# An antibody interface on a hemerythrin-like protein

An aspartate in a short loop between two helices was the most distinctive residue of this site on a hemerythrin-like domain-containing protein. With a second aspartate, it formed an acidic patch beside a helical face of small and nonpolar residues.

Target sequence: MSLTIDLDAAGIVALERNHAGLLGLCLTLEEIADSIPFDVDSATCRAVTETLGPLLTEAHRLEEQILFPDFDRNAGSCFAAMMIERLKAEHRCDGLACEEMVKTLETLAEVKCPLPPETVRYMLQGFLEGLRRHVSSERLMIETLLAAKAEGRDVFA

Starting antibody Fv: VH: EVQLLESGGGLVQPGGSLRLSCAASGFISIDYAMSWVRQAPGKGLELVSDIGPLFLNYATYYSDSVKDRFTISRDDSKNTLYLQMNSLRAEDTAVYYCTVTKLHRIQYWGQGTLVTVSS VL: DIQLTQSPSSLSASVGDRVTITCRASQSVREGRNNYLHWYQQKPGKAPKLLIYRASSLQSGVPSRFSGSGSGTDFTLTISSLQPEDFATYYCQHQYRRPSTFGGGTKVEIK

The two are predicted to dock like this:
């Protein structure tokens, strides 16, 4: 049974839609961070807790099942393999950080957060900046793959 | 600075169609909820339709008075919100405002575009 | 749907008067620490503008003579000393659940 999947137009659209959703979440997280401690919007916190996990899970699925295998096959270098392993390690850390972030946002929405406001603000900023950096790296990976495929098809066809 | 510019209003006969546009600038529209709010001459404000941000899957709502006749949509590449209005009735006559919701409140209003439905 | 009832529908007042407008919701609009009830001002021929959000928070750039209070279902907008530029129509609005709805409005006129 082959698990190899080539990155195609539908896969690119799915990745780009997911990345745009993650960046929209980052903007919302930044707005929450800026509102702490006195202007926190409980409904916004709940909306994030309901969407963050599913959106990250879909991102990781698309990247690990489609993007990374295609990049590994088509970039063909040990540098590409290292980059993929680094990004997979980030996925595991993202999952754990997401669980912590969801719990923190839930307690913030219920006015039960035991953490100091400065600590919560720092956690939100770190998390959202990590997400932004990860998306930026994967967008570059997609752009690099598309450029290489266009050049290769023209030359060898 | 956030700006919302509505267009596409005008005079139309009952049963006709119009498409309203709202060109947004100063923010990325797919990251925010947007809506159409109308005000009939001398009357109050009424929500017509709204559409959520991308990370909430663009979930839409239509008031009962316009359901199945009006369609809200957005075009990411043009940062533009649309309202397709079909089967127009005299009671649809109003100024239509484009709005942006941030943190569960309407932060920005356009200046409005007038739709007049009469024979 | 949550219905909002504003009182009064209109009032006449003089410059310097204290003005109170009420808004009653058919269901609570509270979630957690927040009441999702907002107040807007609309002058003739203009789009509405936000004055008070989440019942009691003053929007940036709005004069401090405007204040909001209330919780759950009963809400009040107060103008402590009415100015000439405050003659307008005021609307409450909830953004708690879809659909968002508006109150019928309160027209504040020069006596």
């Amino acid at each position: 049974m082959s698990l190899t999947i080539d990155l195609d137009a539908a896969g690119i659209v799915a990745l780009e839609r997911n990345h745009a959703g993650l960046l929209g979440l980052c903007l919302t997280l930044e707005e929450i961070a800026d509102s702490i401690p006195f202007d926190v919007d409980s409904a916004t916190c709940r909306a994030v807790t309901e969407t963050l996990g599913p959106l990250l899970t879909e991102a990781h699925r698309l990247e690990e099942q489609i993007l990374f295998p295609d990049f590994d096959r088509n970039a063909g270098s040990c540098f590409a393999a290292m980059m993929i392993e680094r990004l997979k390690a980030e996925h595991r850390c993202d999952g754990l950080a997401c669980e912590e972030m969801v719990k923190t946002l839930e307690t913030l929405a219920e006015v039960k957060c035991p953490l100091p406001p400065e600590t919560v603000r720092y956690m939100l900023q770190g998390f959202l900046e990590g997400l932004r950096r990860h998306v930026s790296s994967e967008r570059l990976m997609i752009e690099t793959l598309l450029a290489a495929k266009a050049e290769g098809r023209d030359v060898f066809a | 600075e956030v700006q919302l510019l509505e267009s596409g209003g005008g005079l139309v006969q009952p049963g006709g169609s119009l498409r309203l546009s709202c060109a947004a600038s100063g923010f990325i529209s797919i990251d925010y909820a947007m809506s159409w709010v109308r005000q009939a001459p001398g009357k109050g404000l009424e929500l017509v339709s709204d559409i959520g941000p991308l990370f909430l899957n663009y979930a839409t709502y239509y008031s009962d008075s316009v359901k199945d006749r009006f369609t809200i949509s957005r075009d990411d590449s043009k940062n533009t919100l649309y309202l397709q209005m079909n089967s127009l009735r005299a009671e649809d006559t109003a100024v239509y405002y484009c709005t942006v919701t941030k943190l569960h409140r309407i932060q920005y209003w356009g200046q409005g575009t007038l739709v007049t439905v009469s024979s | 749907d949550i219905q909002l009832t504003q009182s009064p529908s209109s009032l006449s007042a003089s410059v310097g008067d204290r003005v109170t407008i009420t808004c009653r919701a058919s269901q609570s609009v509270r979630e957690g620490r927040n009441n999702y009830l907002h107040w807007y001002q609309q002058k003739p021929g203009k789009a509405p503008k936000l004055l008070i959000y989440r019942a009691s928070s003053l929007q940036s750039g709005v004069p401090s003579r405007f204040s909001g209070s209330g919780s759950g279902t009963d809400f009040t907008l107060t103008i402590s000393s009415l100015q000439p530029e405050d003659f307008a129509t005021y609307y409450c609005q909830h953004q708690y659940r879809r659909p968002s709805t508006f109150g019928g409005g309160t027209k504040v006129e020069i006596k």

All structures were computer models, and every effect on binding was predicted from them rather than measured. Antibody residues carry H: or L: for the heavy or light chain, target residues have no prefix, and numbering is sequential along each chain. Each mutant was built on and compared with the current lead, initially the starting Fv.

## The acidic loop and the adjoining helices

L:R54S + L:S57D was strongly disfavored by the calculation. In CDR-L2, L:Arg54 had formed salt bridges with Asp39 and Asp41 and a hydrogen bond to the Asp39 backbone, while L:Ser57 only grazed Asp39. The mutant could not be placed reliably, plausibly because it removed a positive charge and added a negative one beside an acidic loop.

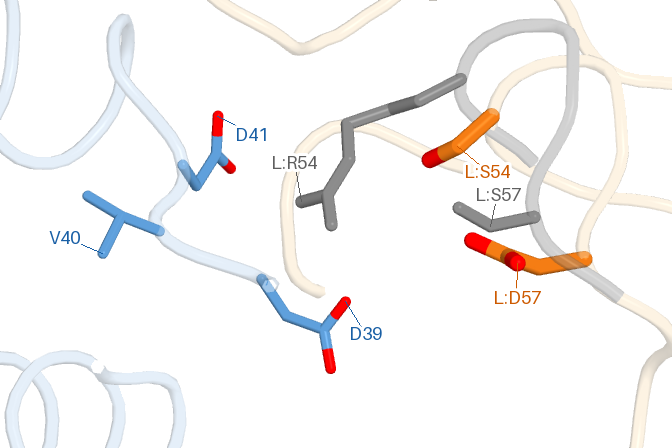
L:R54S + L:S57D near Asp39, Val40 and Asp41, with old side chains in gray, new ones in orange and target residues in blue. Only one of the repeated predictions is pictured each time, with dashes for its possible hydrogen bonds; the discussion ignores those that don't recur across predictions.

H:L56F + H:L103F left predicted binding about the same. In CDR-H3, H:Phe103 kept the leucine's packing on Thr44 and also reached Glu31 and Asp41. In CDR-H2, however, H:Phe56 only skimmed Thr51, on which the leucine had packed. Gains and losses may have cancelled, and the starting Fv remained the lead.

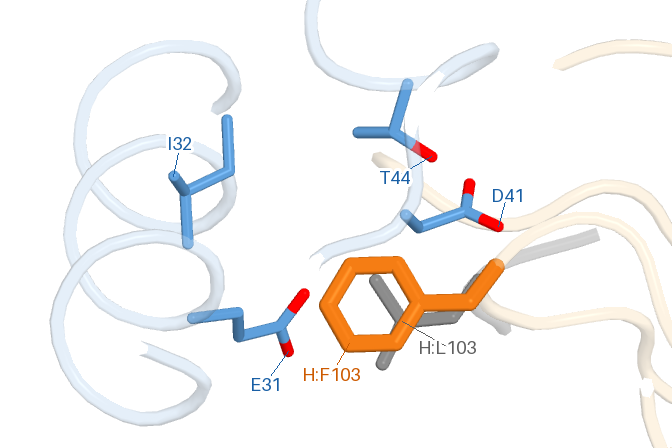
H:L103F with Glu31, Ile32, Asp41 and Thr44.

H:Y32R was predicted to boost binding greatly. The CDR-H1 tyrosine had packed on Leu27 and hydrogen-bonded to Glu31. Arginine instead formed a salt bridge with Glu31, suggesting that this carboxylate was better served by a charged partner. Nearby, H:Ile30 gained packing on Ala20 and H:Asp31 gained hydrogen bonds to Thr28. This mutant became the current lead.

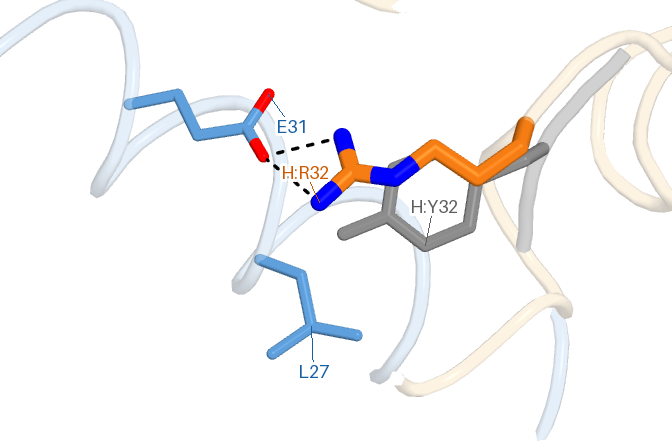
H:Y32R with Leu27 and Glu31.

H:L103R + L:R54K was expected to hurt substantially. H:Arg103 traded packing on Asp41 and Thr44 for salt bridges with Glu31 and Asp39. L:Lys54 still paired with Asp41 but lost Asp39, perhaps because lysine cannot spread hydrogen bonds as widely as arginine. Either mutation could have been responsible, but new salt bridges did not guarantee a gain.

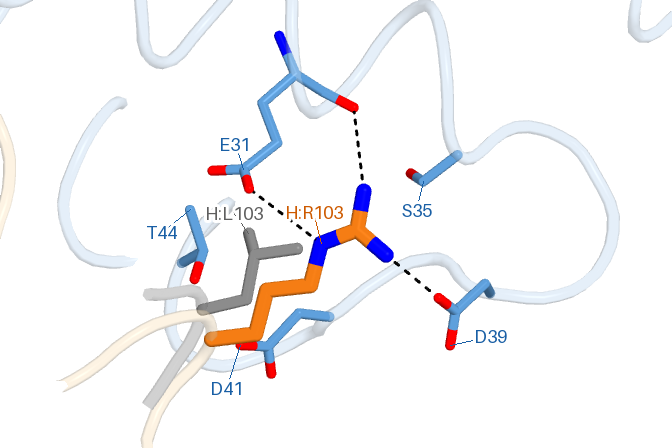
H:L103R with Glu31, Ser35, Asp39, Asp41 and Thr44.

## CDR-L1 and the heavy-chain loops

The calculation was essentially indifferent to L:E31D, which was not retained. The shorter CDR-L1 acid kept the salt bridge with Arg46 but gave up packing on Ala43 and Arg46, and L:Arg33 lost some contacts. The extra reach of glutamate appeared dispensable.

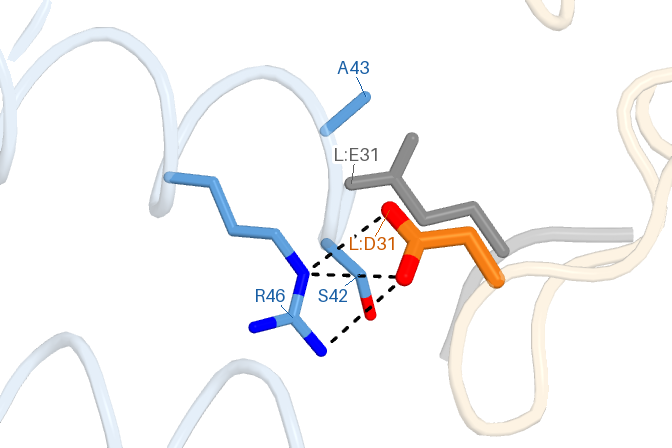
L:E31D with Ser42, Ala43 and Arg46.

H:R32T + H:F55L was predicted to diminish binding sharply. H:Arg32 had paired with Glu31, and H:Phe55 in CDR-H2 had packed on Leu25 and Thr51. No dependable binding mode emerged for the mutant. Threonine cannot form that salt bridge and leucine offers less surface than phenylalanine, so both may have contributed.

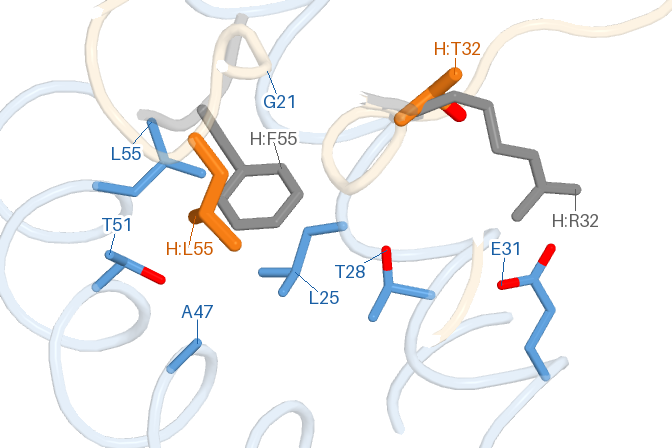
H:R32T + H:F55L with Gly21, Leu25, Thr28, Glu31, Thr51 and Leu55.

The calculation disfavored H:I30A + H:H104G. H:Ala30 lost the isoleucine's packing on Ala20. In CDR-H3, H:His104 had hydrogen-bonded to Asp41 and Thr44 and packed on Ala43 and Thr44, whereas glycine made only a backbone hydrogen bond to Asp39. The antibody adopted a different pose, possibly because these side chains had helped to position it.

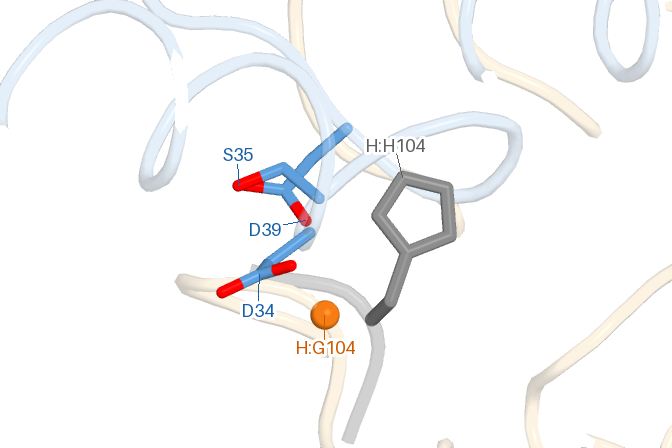
H:H104G near Asp34, Ser35 and Asp39, with the old binder laid onto the new pose.

H:R105Y made no appreciable difference to predicted binding and was set aside. This CDR-H3 arginine had only brushed Asp39, and tyrosine made no stable contact, consistent with a peripheral position.

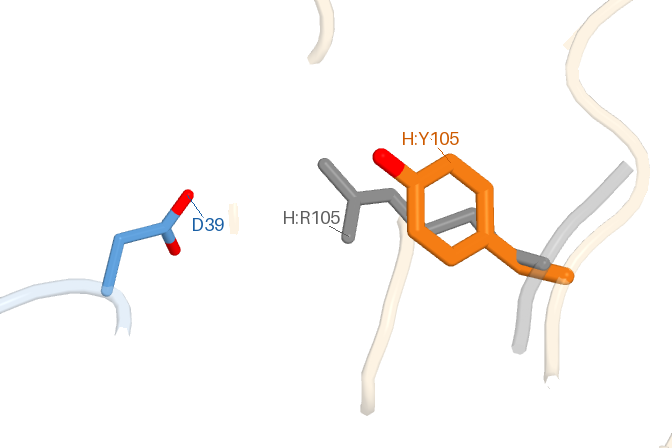
H:R105Y near Asp39.

For H:L54Y + H:N57Q, the calculation predicted much weaker binding. In CDR-H2, H:Leu54 had lain against Arg17, Ala20 and Gly21. Tyrosine left Ala20 and reached Asn18 and Leu55, while H:Gln57 lost the asparagine's faint contact with Arg17. H:Asp31 also lost its hydrogen bond to the Thr28 backbone. The larger ring may have shifted the heavy chain along the helix, although its effect was not isolated.

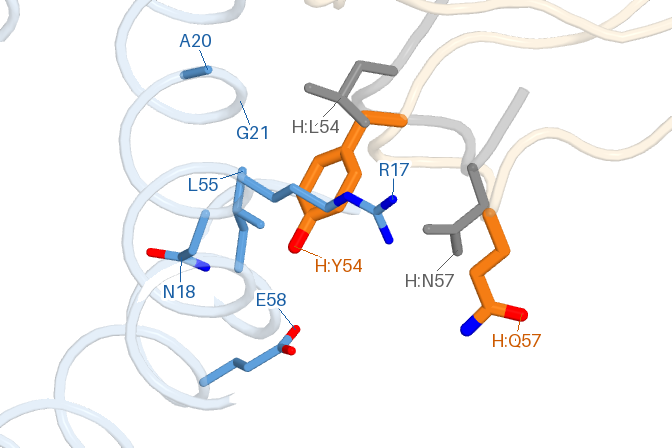
H:L54Y + H:N57Q with Arg17, Asn18, Ala20, Gly21, Leu55 and Glu58.

## The helical face and the region around Arg46

H:F55H + L:E31Q was neither favored nor disfavored, and the lead was unchanged. H:His55 packed on Gly24, Leu25 and Thr28 and hydrogen-bonded to Thr28 and the Gly24 backbone. L:Gln31 lost the salt bridge with Arg46 and lay loosely near Ser35 and Asp39. Because the pose differed, neither mutation could be assumed harmless in the original arrangement.

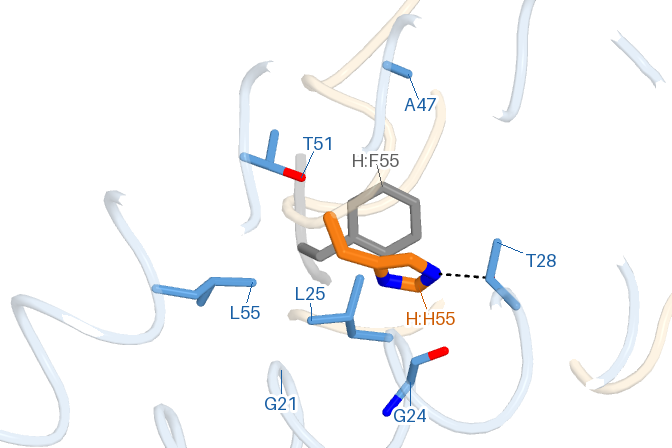
H:F55H with Gly21, Gly24, Leu25, Thr28, Ala47 and Thr51.

L:E31L on its own was expected to hurt severely. The glutamate had packed on Ala43 and paired with Arg46, and with leucine the model found no convincing placement. Since aspartate had been tolerated, as had glutamine in another pose, the position seemed to need polarity, though not necessarily charge.

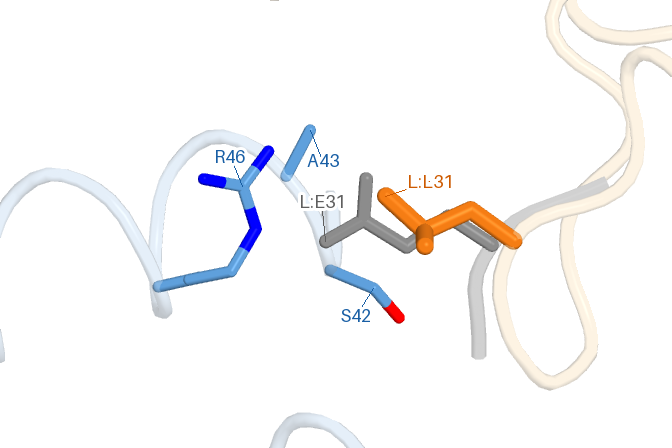
L:E31L near Ser42, Ala43 and Arg46, with the mutant laid onto the earlier design's pose.

L:R33S + L:N34T was also heavily disfavored by the calculation. In CDR-L1, L:Arg33 had packed on Val40 and Val111 and hydrogen-bonded to the backbones of Pro37 and Leu108, while L:Asn34 bonded to the side chain and backbone of Ser42. The mutant's pose was uncertain. Serine and threonine were probably too short to preserve this network.

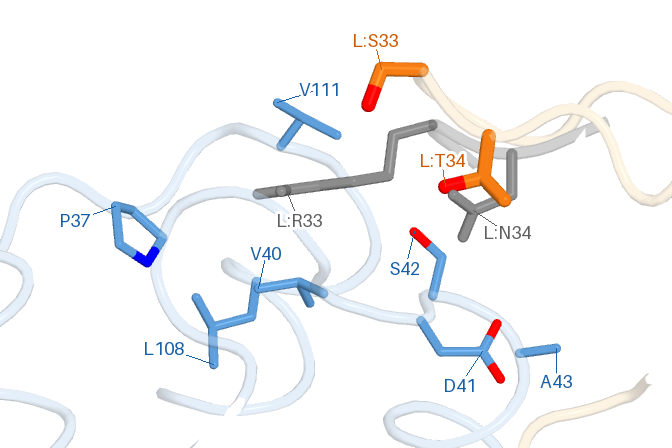
L:R33S + L:N34T with Pro37, Val40, Ser42, Leu108 and Val111.

Predicted binding barely moved with H:L54I, which was not carried forward. Isoleucine kept the packing on Arg17 and Ala20 but lost Gly21. A similarly sized aliphatic residue appeared adequate for this shallow surface.

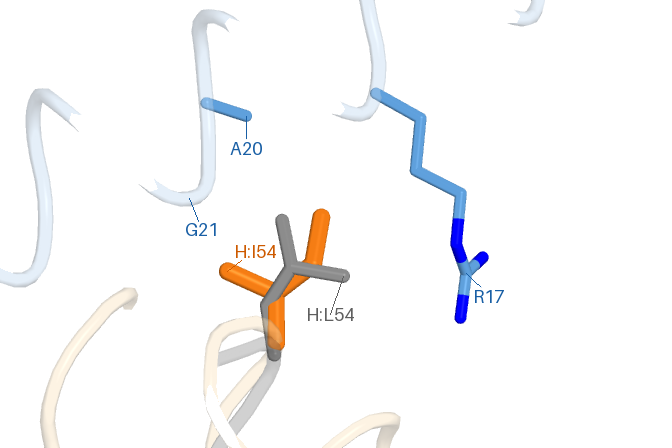
H:L54I with Arg17, Ala20 and Gly21.

H:R32I + L:E31D was predicted to diminish binding. L:Asp31 again paired with Arg46, but H:Ile32 made no lasting target contact. Because L:E31D alone had been neutral, loss of the arginine was the likely cause. H:Lys102 formed a salt bridge with Glu31 in its place, apparently without fully compensating.

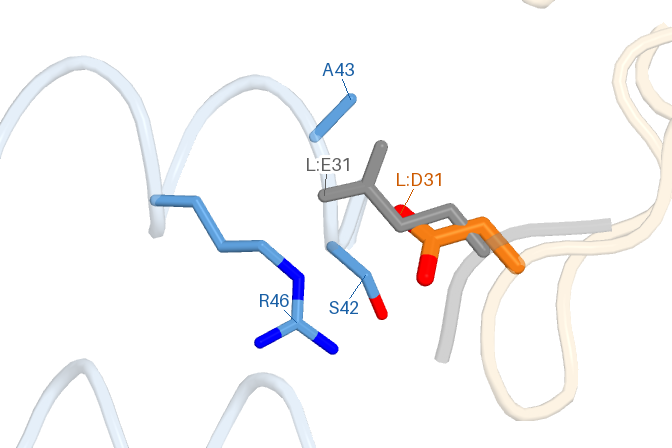
L:E31D beside Ser42, Ala43 and Arg46.

## Around Asp41 and the heavy-chain rim

H:Y58F + L:Y36G brought a large predicted loss of binding. H:Tyr58 in CDR-H2 had scarcely reached Arg17, whereas L:Tyr36 in CDR-L1 had packed on Asp41 and Ala43 and hydrogen-bonded to Asp41 and the Ser42 and Ala43 backbones. No credible pose was obtained. Glycine was the likelier cause, since it removes the side chain entirely and can loosen a loop.

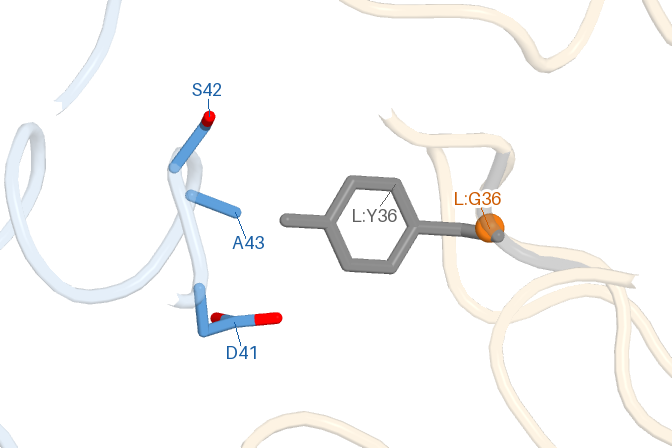
L:Y36G near Asp41, Ser42 and Ala43, with the mutant laid onto the earlier design's pose.

H:H104S + L:Y36E was favored by the calculation. H:Ser104 kept a hydrogen bond to Asp41 without the histidine's packing, while L:Glu36 lost the tyrosine's hydrogen bonds and put a like charge near Asp41. These local contacts did not explain the gain. It may have come from resettling of CDR-H2, where H:Phe55 gained Thr28, H:Leu56 gained Thr51 and H:Asn57 bonded to Arg17. Both mutations entered the current lead.

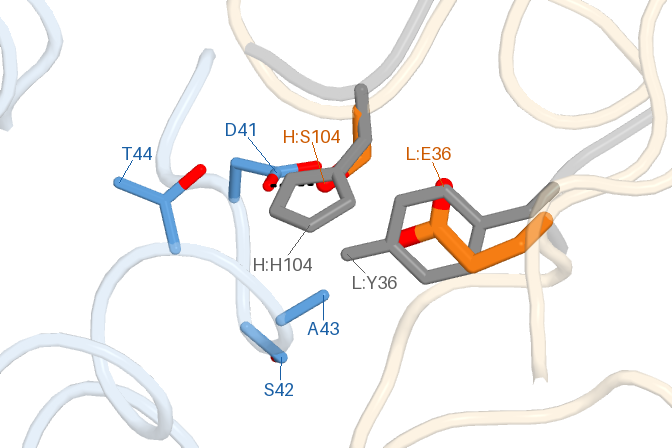
H:H104S + L:Y36E with Asp41, Ser42, Ala43 and Thr44.

H:I28R + H:Y58W was expected to help. In CDR-H1, H:Ile28 had only grazed Leu27, whereas arginine hydrogen-bonded to the Ala20 backbone. H:Trp58 lost the packing that tyrosine had made on Arg17 in the current lead. H:Phe55 and H:Leu56 gained packing on Gly24 and Ala47, respectively, although H:Asp31 lost its bonds to Thr28. The new backbone bond was a plausible contributor, but neither mutation was tested alone. Both were retained.

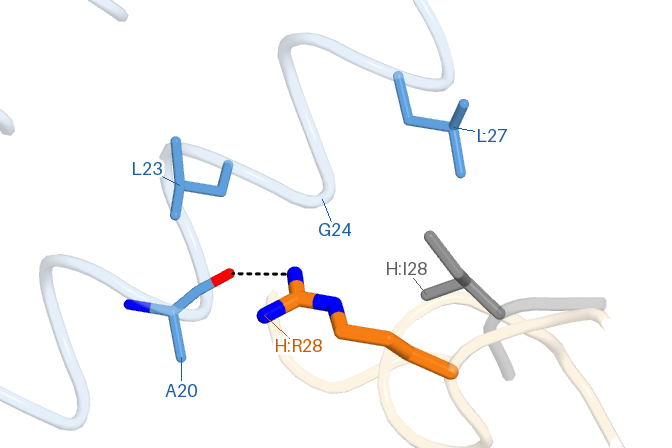
H:I28R with Ala20, Leu23, Gly24 and Leu27.

## The complete interface

The best design carried H:I28R + H:Y32R + H:Y58W + H:H104S + L:Y36E. It had a confidently modelled interface and was predicted to bind far better than the starting Fv.

Final Fv: VH: EVQLLESGGGLVQPGGSLRLSCAASGFRSIDRAMSWVRQAPGKGLELVSDIGPLFLNWATYYSDSVKDRFTISRDDSKNTLYLQMNSLRAEDTAVYYCTVTKLSRIQYWGQGTLVTVSS VL: DIQLTQSPSSLSASVGDRVTITCRASQSVREGRNNELHWYQQKPGKAPKLLIYRASSLQSGVPSRFSGSGSGTDFTLTISSLQPEDFATYYCQHQYRRPSTFGGGTKVEIK

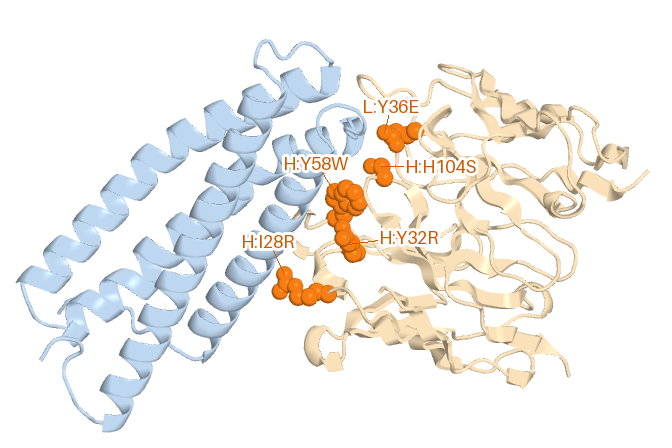
The final complex, with the target in pale blue, the binder in pale orange and side chains that differ from the start as orange spheres.

The predictions favored charge complementarity at specific sites. Arginine at H:32, paired with Glu31, gave the clearest gain. The best design also kept L:Arg54 against Asp39 and Asp41, and L:Arg33 and L:Asn34 against Val40, Ser42 and the Leu108 backbone. Position L:31 suited a polar residue, with either acid able to pair with Arg46.

On the helices, the models favored leucine or isoleucine at H:54, a ring at H:55 over Gly24, Leu25 and Thr28, and nonpolar packing on Thr44 from H:103. As parts of paired mutations, they also favored a small hydrogen-bonding residue at H:104 and an arginine at H:28 reaching the Ala20 backbone.

The calculations argued against leucine at L:31 and short, uncharged residues at H:32. With less certainty, because the mutations came in pairs, they also argued against replacing L:Arg54, shortening L:Arg33 and L:Asn34, or introducing tyrosine at H:54, arginine at H:103, or glycine at H:104 or L:36.